# Fitting a Minibinder to a LexA-Domain Protein

A tryptophan, the only one in the target, sits on a helix in a site that mixes leucines with charged side chains. The target is a LexA repressor DNA-binding domain-containing protein from a Candidatus Saccharibacteria bacterium, and the sequence may be just one domain of it.

Target: MRERTTKKQQELLQYISEFLNEHNYAPSYREIMVALGYKSVSTVAVHVDGLISKGYLTKSDKSARSIRMAMEATGDNGHIAWLRTEITRRETAGASEEDLVTLRKAMELLEKQ

Starting 79-residue minibinder: SEEEADRRFAREADRALEEAGGGSPYPVVARLLRYMAVFGSGLRAFEEFLRRNIRSERDREIFLGAARIIIRDARRAAQ

A model of the two together, with the target as the first chain:
Amino acid sequence: MRERTTKKQQELLQYISEFLNEHNYAPSYREIMVALGYKSVSTVAVHVDGLISKGYLTKSDKSARSIRMAMEATGDNGHIAWLRTEITRRETAGASEEDLVTLRKAMELLEKQ
Amino acid sequence: SEEEADRRFAREADRALEEAGGGSPYPVVARLLRYMAVFGSGLRAFEEFLRRNIRSERDREIFLGAARIIIRDARRAAQ
């Protein structure tokens, strides 16, 4: 099950996303540390590893430069599959029927295309 | 800020439309819903995207409703 991100992790994701949009390669751990005010490169690495384990980031080698947004590696069908899984997770978690109906309608519209 | 988040969302939406190459905007909606689930923001810019790209008022209302649920829950989890 994919865990939700903390506020600090959302800031990290946002920084990495913006950097990737501008440079076509990911920021180094040192660049992240300086930009976001982390105390050490080791702390940055722990947070990045956490985001990888939660499925928000991928990394193709040991270099921070290989970090990519997991959602960017997904084709259109992958985003629809993500929504299907998200609805199931919410059902299991006891989401209201009103919310589930709305989400299912959205998924149905997207599947027809 | 909310304005900054809206600008970032708008950039993501523009990039997604460009990658779609003039095809249907509906697959882009799926991508943007996922974006909002990840970042917990961009609702105003998403509503604008829907007005510009989704002709059906009913479909826009359904997608906007889904986005509100997703953002509400993403923000709760971040706290």

Every structure and outcome here comes from a prediction model, with no assay behind it. Each step mutates the binder and compares the result with the reference, the best design so far.

## Step 1: Positions 15 and 24

Problem: What happens with histidine in place of Arg15 in helix 1 and alanine in place of loop residue Ser24?

Solution: Predicted affinity hardly moves, and the reference stays. Arg15's salt bridge to the target's Glu72 disappears, as does Ser24's faint contact with the target's Gln113. Neither seems essential.

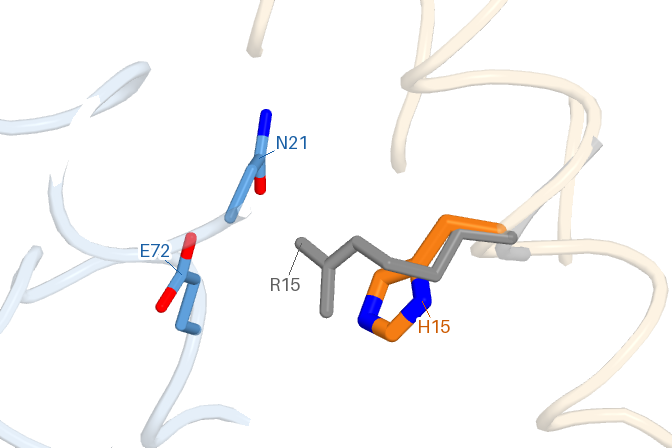
Histidine in place of Arg15 near the target's Asn21 and Glu72, with the old side chain gray, the new one orange and target residues blue. Only one of the repeated predictions is pictured each time, with dashes for its possible hydrogen bonds; the description keeps to bonds found in a majority of the models.

## Step 2: Positions 6, 38 and 59

Problem: How does the binder fare with glutamate in place of both Asp6 and Asp59, and leucine in place of Val38?

Solution: Predicted affinity rises, making this the reference. Position 6 has no lasting contact, while 38 and 59 still rest against the target's Tyr56 and Leu109. Binder Tyr26 now also reaches the target's Leu110. Longer side chains may fit more snugly, but no single mutation can be credited.

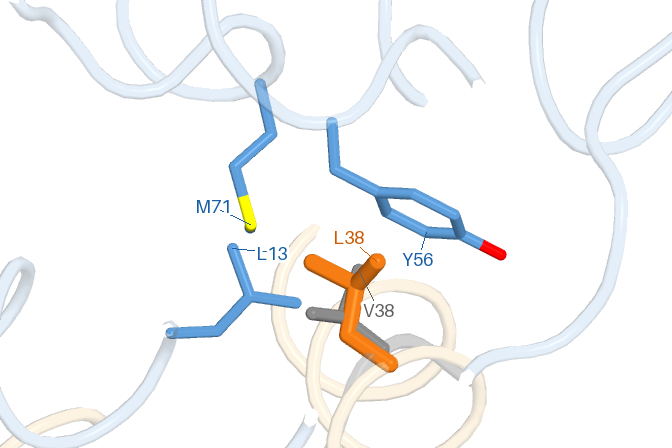
Leucine in place of Val38, with the target's Leu13, Tyr56 and Met71.

## Step 3: Position 34

Problem: What does isoleucine in place of Arg34 do in helix 2?

Solution: The design ranks about level and is set aside. Arginine lies against the target's Met71 and Trp82 and hydrogen-bonds to its Thr74. Isoleucine loses that bond but adds the target's His79 and Leu83, so nonpolar packing may make up the difference.

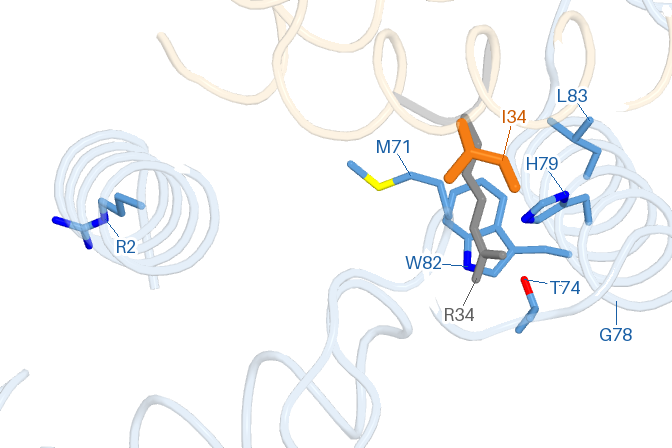
Isoleucine in place of Arg34, with the target's Met71, Thr74, His79, Trp82 and Leu83.

## Step 4: Positions 26, 70 and 73

Problem: What comes of phenylalanine in place of Tyr26, leucine in place of Ile70 and serine in place of Asp73?

Solution: There is no clear predicted change, so the reference holds. Phe26 loses the target's Leu110, while Leu70 keeps the target's Leu103 and adds its Trp82. Ser73 trades a salt bridge with the target's Arg90 for a hydrogen bond. These shifts may cancel.

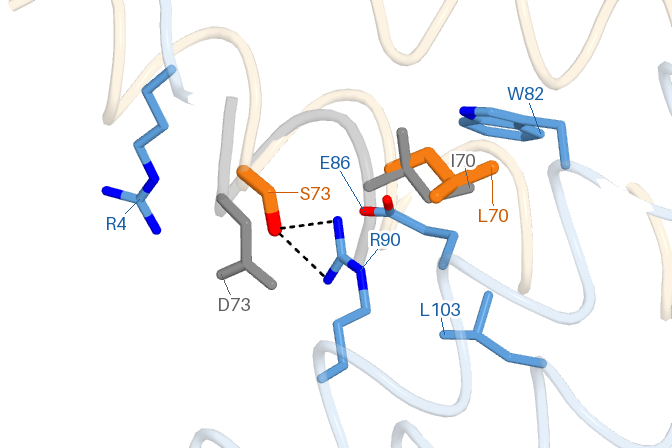
Leucine in place of Ile70 and serine in place of Asp73, with the target's Trp82, Arg90 and Leu103.

## Step 5: Positions 63 and 73

Problem: How does helix 4 take glutamine in place of Phe63 and lysine in place of Asp73?

Solution: Predicted binding is much the same, and neither is kept. Phe63 covers the target's Ala106, Leu109 and Leu110. Glutamine gives up Leu109 but hydrogen-bonds to the Ala106 backbone, perhaps compensating. Lys73 loses the salt bridge and only grazes the target's Arg4.

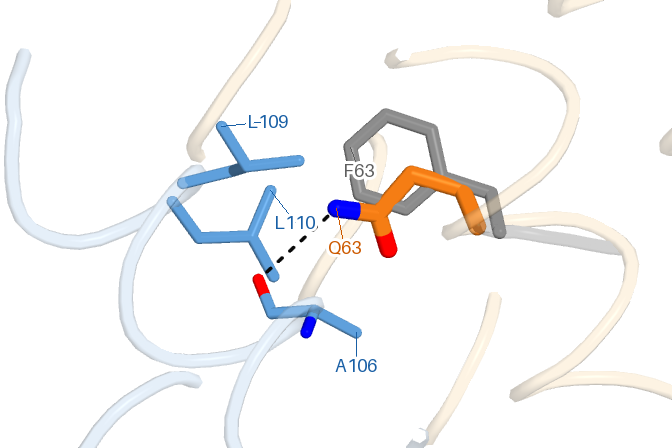
Glutamine in place of Phe63, with the target's Ala106, Leu109 and Leu110.

## Step 6: Positions 30 and 66

Problem: What follows from leucine in place of Ala30 and glutamate in place of Ala66?

Solution: Predicted affinity falls, and both alanines stay. Leu30 adds the target's Ile80 to its His79 and Leu110, and Glu66 presses on the target's Leu103 and Ala106. Binder residues 31, 70 and 73 lose packing contacts. Extra bulk may wedge the proteins apart, or a charge may suit that nonpolar patch poorly.

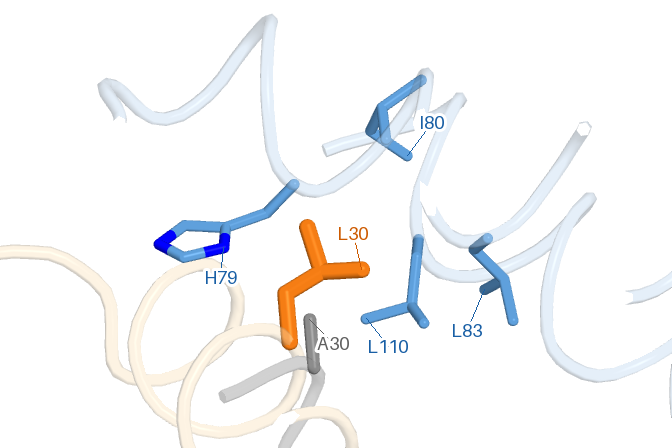
Leucine in place of Ala30, with the target's His79, Ile80 and Leu110.

## Step 7: Positions 26, 27 and 73

Problem: What about histidine in place of Tyr26, arginine in place of Pro27 and glutamine in place of Asp73?

Solution: The model sees little difference, and the reference stands. Arg27 turns proline's contact with the target's Asp76 into a salt bridge, while Gln73 touches the target's Arg90 without one. His26 only brushes the target's Leu110. One charge pair may offset the other.

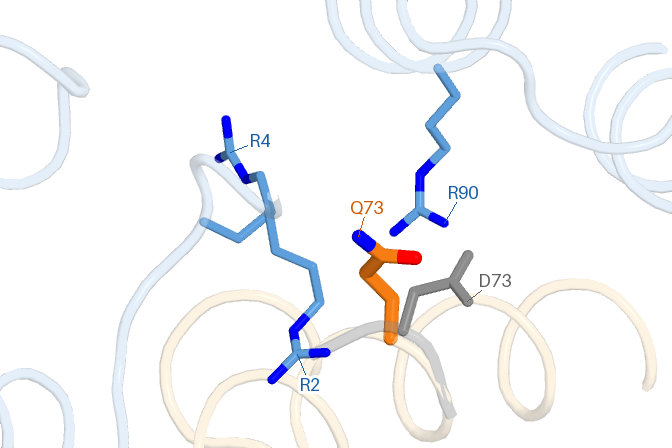
Glutamine in place of Asp73, with the target's Arg4 and Arg90.

## Step 8: Positions 27, 31 and 38

Problem: How does helix 2 respond to glutamate in place of Pro27, isoleucine in place of Arg31 and phenylalanine in place of Leu38?

Solution: The ranking is essentially unchanged, and none carries forward. Glu27 leaves the target's Asp76, plausibly through repulsion, and Ile31 keeps arginine's contact with the target's His79. Phe38 spans the target's Tyr56 and Leu13, suggesting room for a ring.

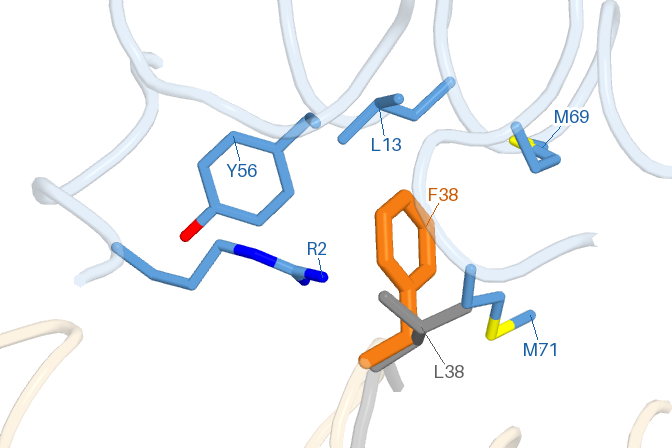
Phenylalanine in place of Leu38, with the target's Leu13 and Tyr56.

## Step 9: Positions 59 and 73

Problem: What is the effect of aspartate in place of Glu59 and serine in place of Asp73?

Solution: Predicted affinity holds steady, as does the reference. Either acid at 59 touches the target's Leu109, and Ser73 again hydrogen-bonds to the target's Arg90. That salt bridge looks dispensable.

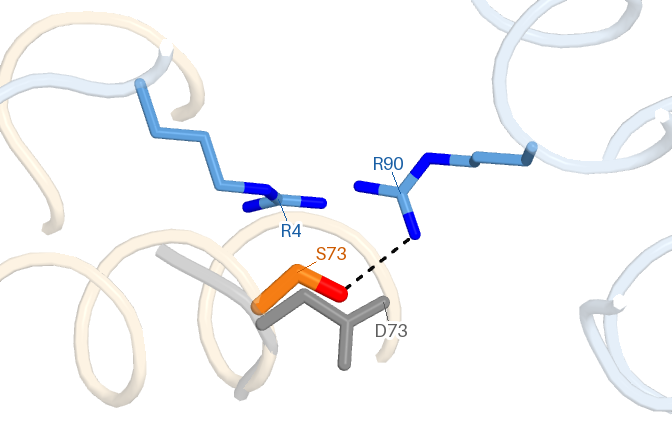
Serine in place of Asp73, with the target's Arg4 and Arg90.

## Step 10: Position 39

Problem: What does tyrosine in place of Phe39 do in helix 2?

Solution: It brings a predicted gain and becomes the reference. The ring keeps the target's Leu13 and Gln14 but leaves its Met69, and binder Ala30 picks up the target's Ile80. The added hydroxyl shows no hydrogen bond, so the contacts leave the gain unexplained.

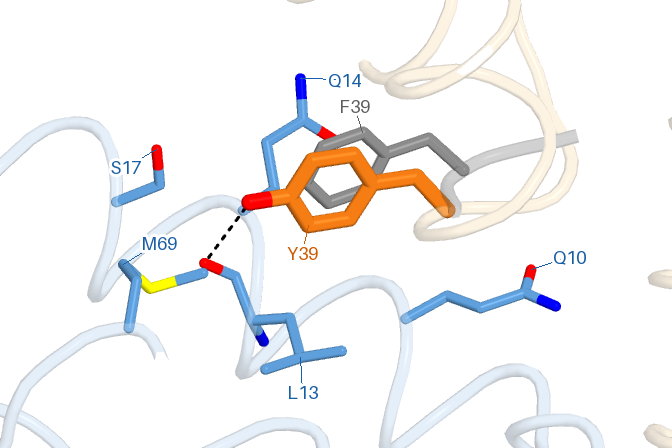
Tyrosine in place of Phe39, with the target's Leu13, Gln14 and Met69.

## Step 11: Position 59

Problem: How does phenylalanine in place of Glu59 fare in helix 4?

Solution: The design ranks about the same and is dropped. The ring meets the target's Leu109, as glutamate does. However, the binder shifts, and helix 1 loses contacts with the target's Gln14 and Glu18, possibly cancelling any benefit from nonpolar packing.

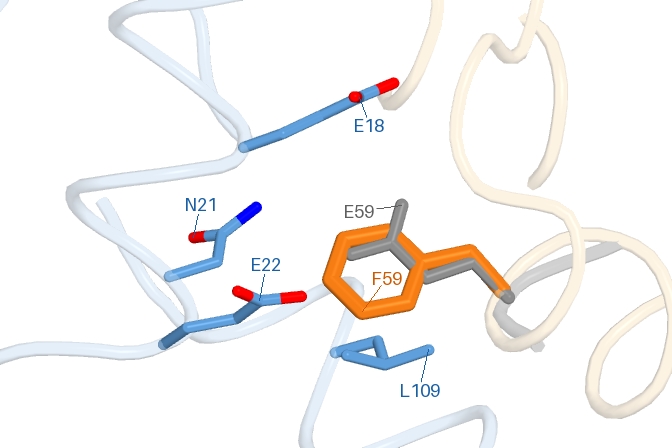
Phenylalanine in place of Glu59 and the target's Leu109, with the old binder overlaid on the new pose.

## Step 12: Positions 34, 39 and 59

Problem: What results from histidine in place of Arg34, phenylalanine in place of Tyr39 and aspartate in place of Glu59?

Solution: This is a poorer predicted binder, so the reference remains. His34 preserves contacts with the target's Met71, His79 and Trp82, Asp59 still meets its Leu109, and Phe39 adds its Ser17. Binder Arg72 nears the target's like-charged Arg90. Undoing step 10 may contribute, but the contacts show no clear cause.

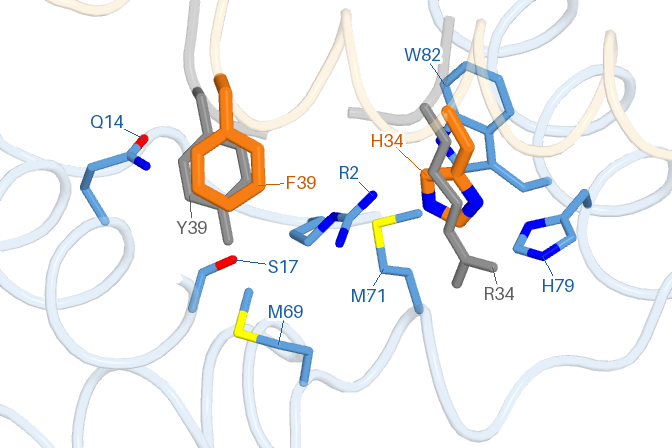
Histidine in place of Arg34 and phenylalanine in place of Tyr39, with the target's Ser17, Met71, His79 and Trp82.

## Step 13: Positions 12 and 70

Problem: What happens with proline in place of Glu12 and methionine in place of Ile70?

Solution: The prediction is a near tie, and neither is adopted. Pro12 sits against the target's Asn21, which glutamate only skims, and Met70 exchanges the target's Leu103 for its Trp82. Binder Arg11 loses a salt bridge to the target's Glu18, perhaps because proline disturbs helix 1.

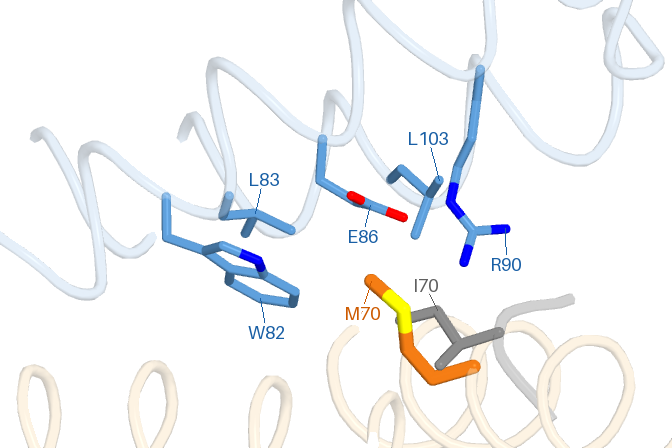
Methionine in place of Ile70, with the target's Trp82 and Leu103.

## Step 14: Positions 12 and 39

Problem: What comes of tyrosine in place of Glu12 and phenylalanine in place of Tyr39?

Solution: The design ranks higher and takes over as the reference. Tyr12 lies against the target's Asn21 and hydrogen-bonds to its Glu72, an acid that would repel glutamate. Phe39 adds the target's Ser17 and Met69. Binder Arg11 and Arg15 also engage Asn21, and binder Arg31 pairs with Glu72. This network may explain the gain, though Tyr12 is never tested alone.

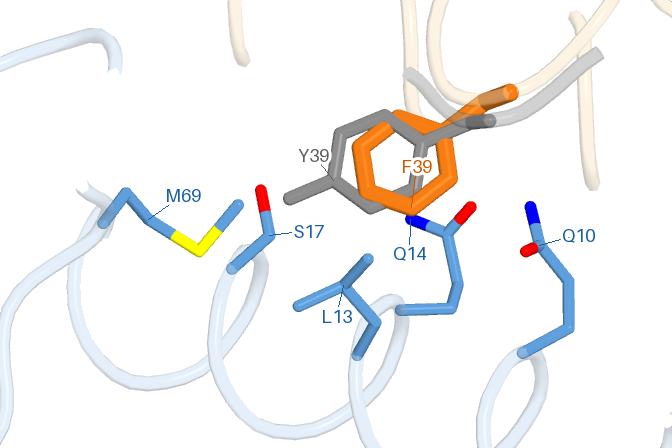
Phenylalanine in place of Tyr39, with the target's Leu13, Gln14, Ser17 and Met69.

## Step 15: Positions 15, 31 and 74

Problem: What about tyrosine in place of Arg15, serine in place of Arg31 and isoleucine in place of Ala74?

Solution: Predicted affinity falls sharply, and all three are discarded. Tyr15 leaves the target's Asn21 for its Met69, Ser31 cannot form the salt bridge to its Glu72, and position 74 still has no stable partner. Binder Arg11, Tyr12 and Arg34 lose hydrogen bonds too. Both arginines are replaced without clear cost in steps 1 and 8, so the damage may lie in unravelling the newer network.

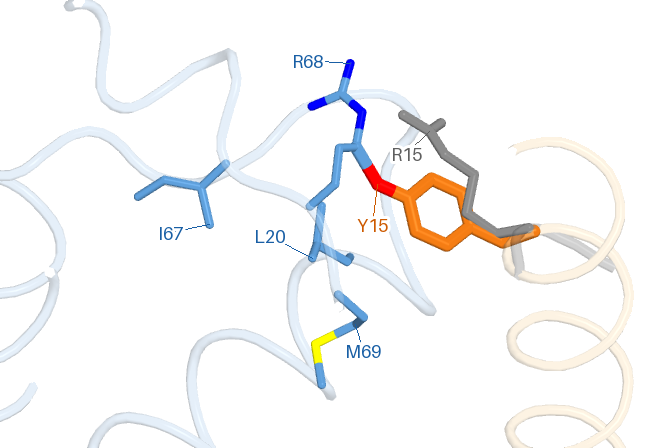
Tyrosine in place of Arg15 near the target's Met69, with the old binder overlaid on the new pose.

## Step 16: Position 37

Problem: What does serine in place of Ala37 do in helix 2?

Solution: Predicted affinity barely changes, and alanine stays. Both rest on the target's Trp82, which seems to accept either small side chain.

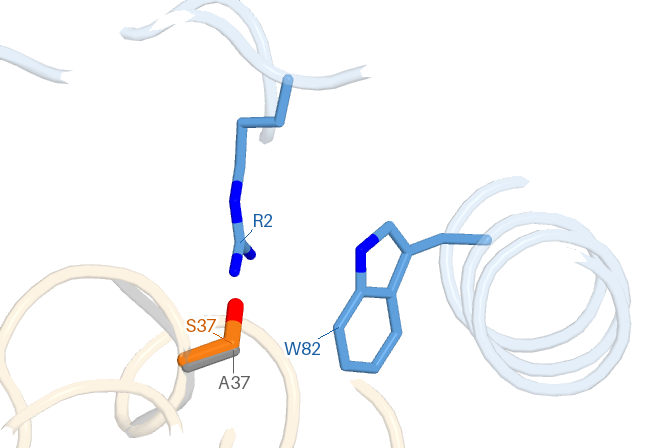
Serine in place of Ala37, with the target's Trp82.

## What the target wants

The best design comes from step 14 and is a far better predicted binder than the start. It carries Glu6, Tyr12, Leu38 and Glu59.

Final binder: SEEEAERRFARYADRALEEAGGGSPYPVVARLLRYMALFGSGLRAFEEFLRRNIRSEREREIFLGAARIIIRDARRAAQ

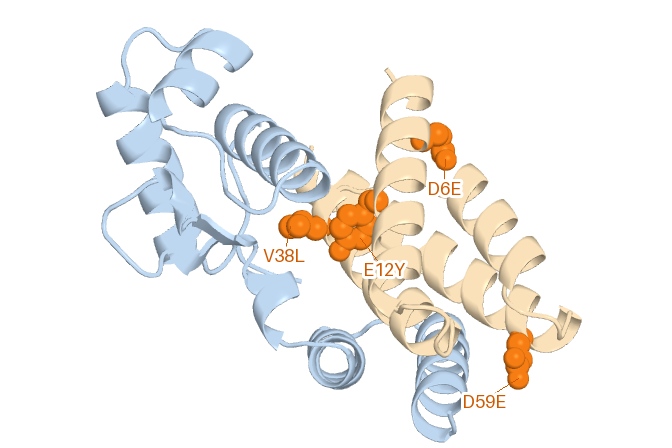
The final complex, with the target pale blue, the binder pale orange and side chains that differ from the start as orange spheres.

The predictions favor a nonpolar core built from helices 2 and 4. Binder Leu38 and an aromatic ring at 39 cover the target's Leu13, Gln14 and Tyr56. The target's Trp82 takes a small residue at binder position 37 and arginine or isoleucine at 34. Binder Ile62, Phe63, Ile69 and Ile70 line the target helix from Thr102 to Leu110, though 63 and 70 appear flexible, as do 59 and 73.

Beside that core, the model favors a polar network on the target's Glu18, Asn21 and Glu72, made by binder Tyr12 and arginines at 11, 15 and 31. The predictions argue against dismantling that network, or putting bulk at 30 together with charge at 66, though both warnings rest on combined mutations.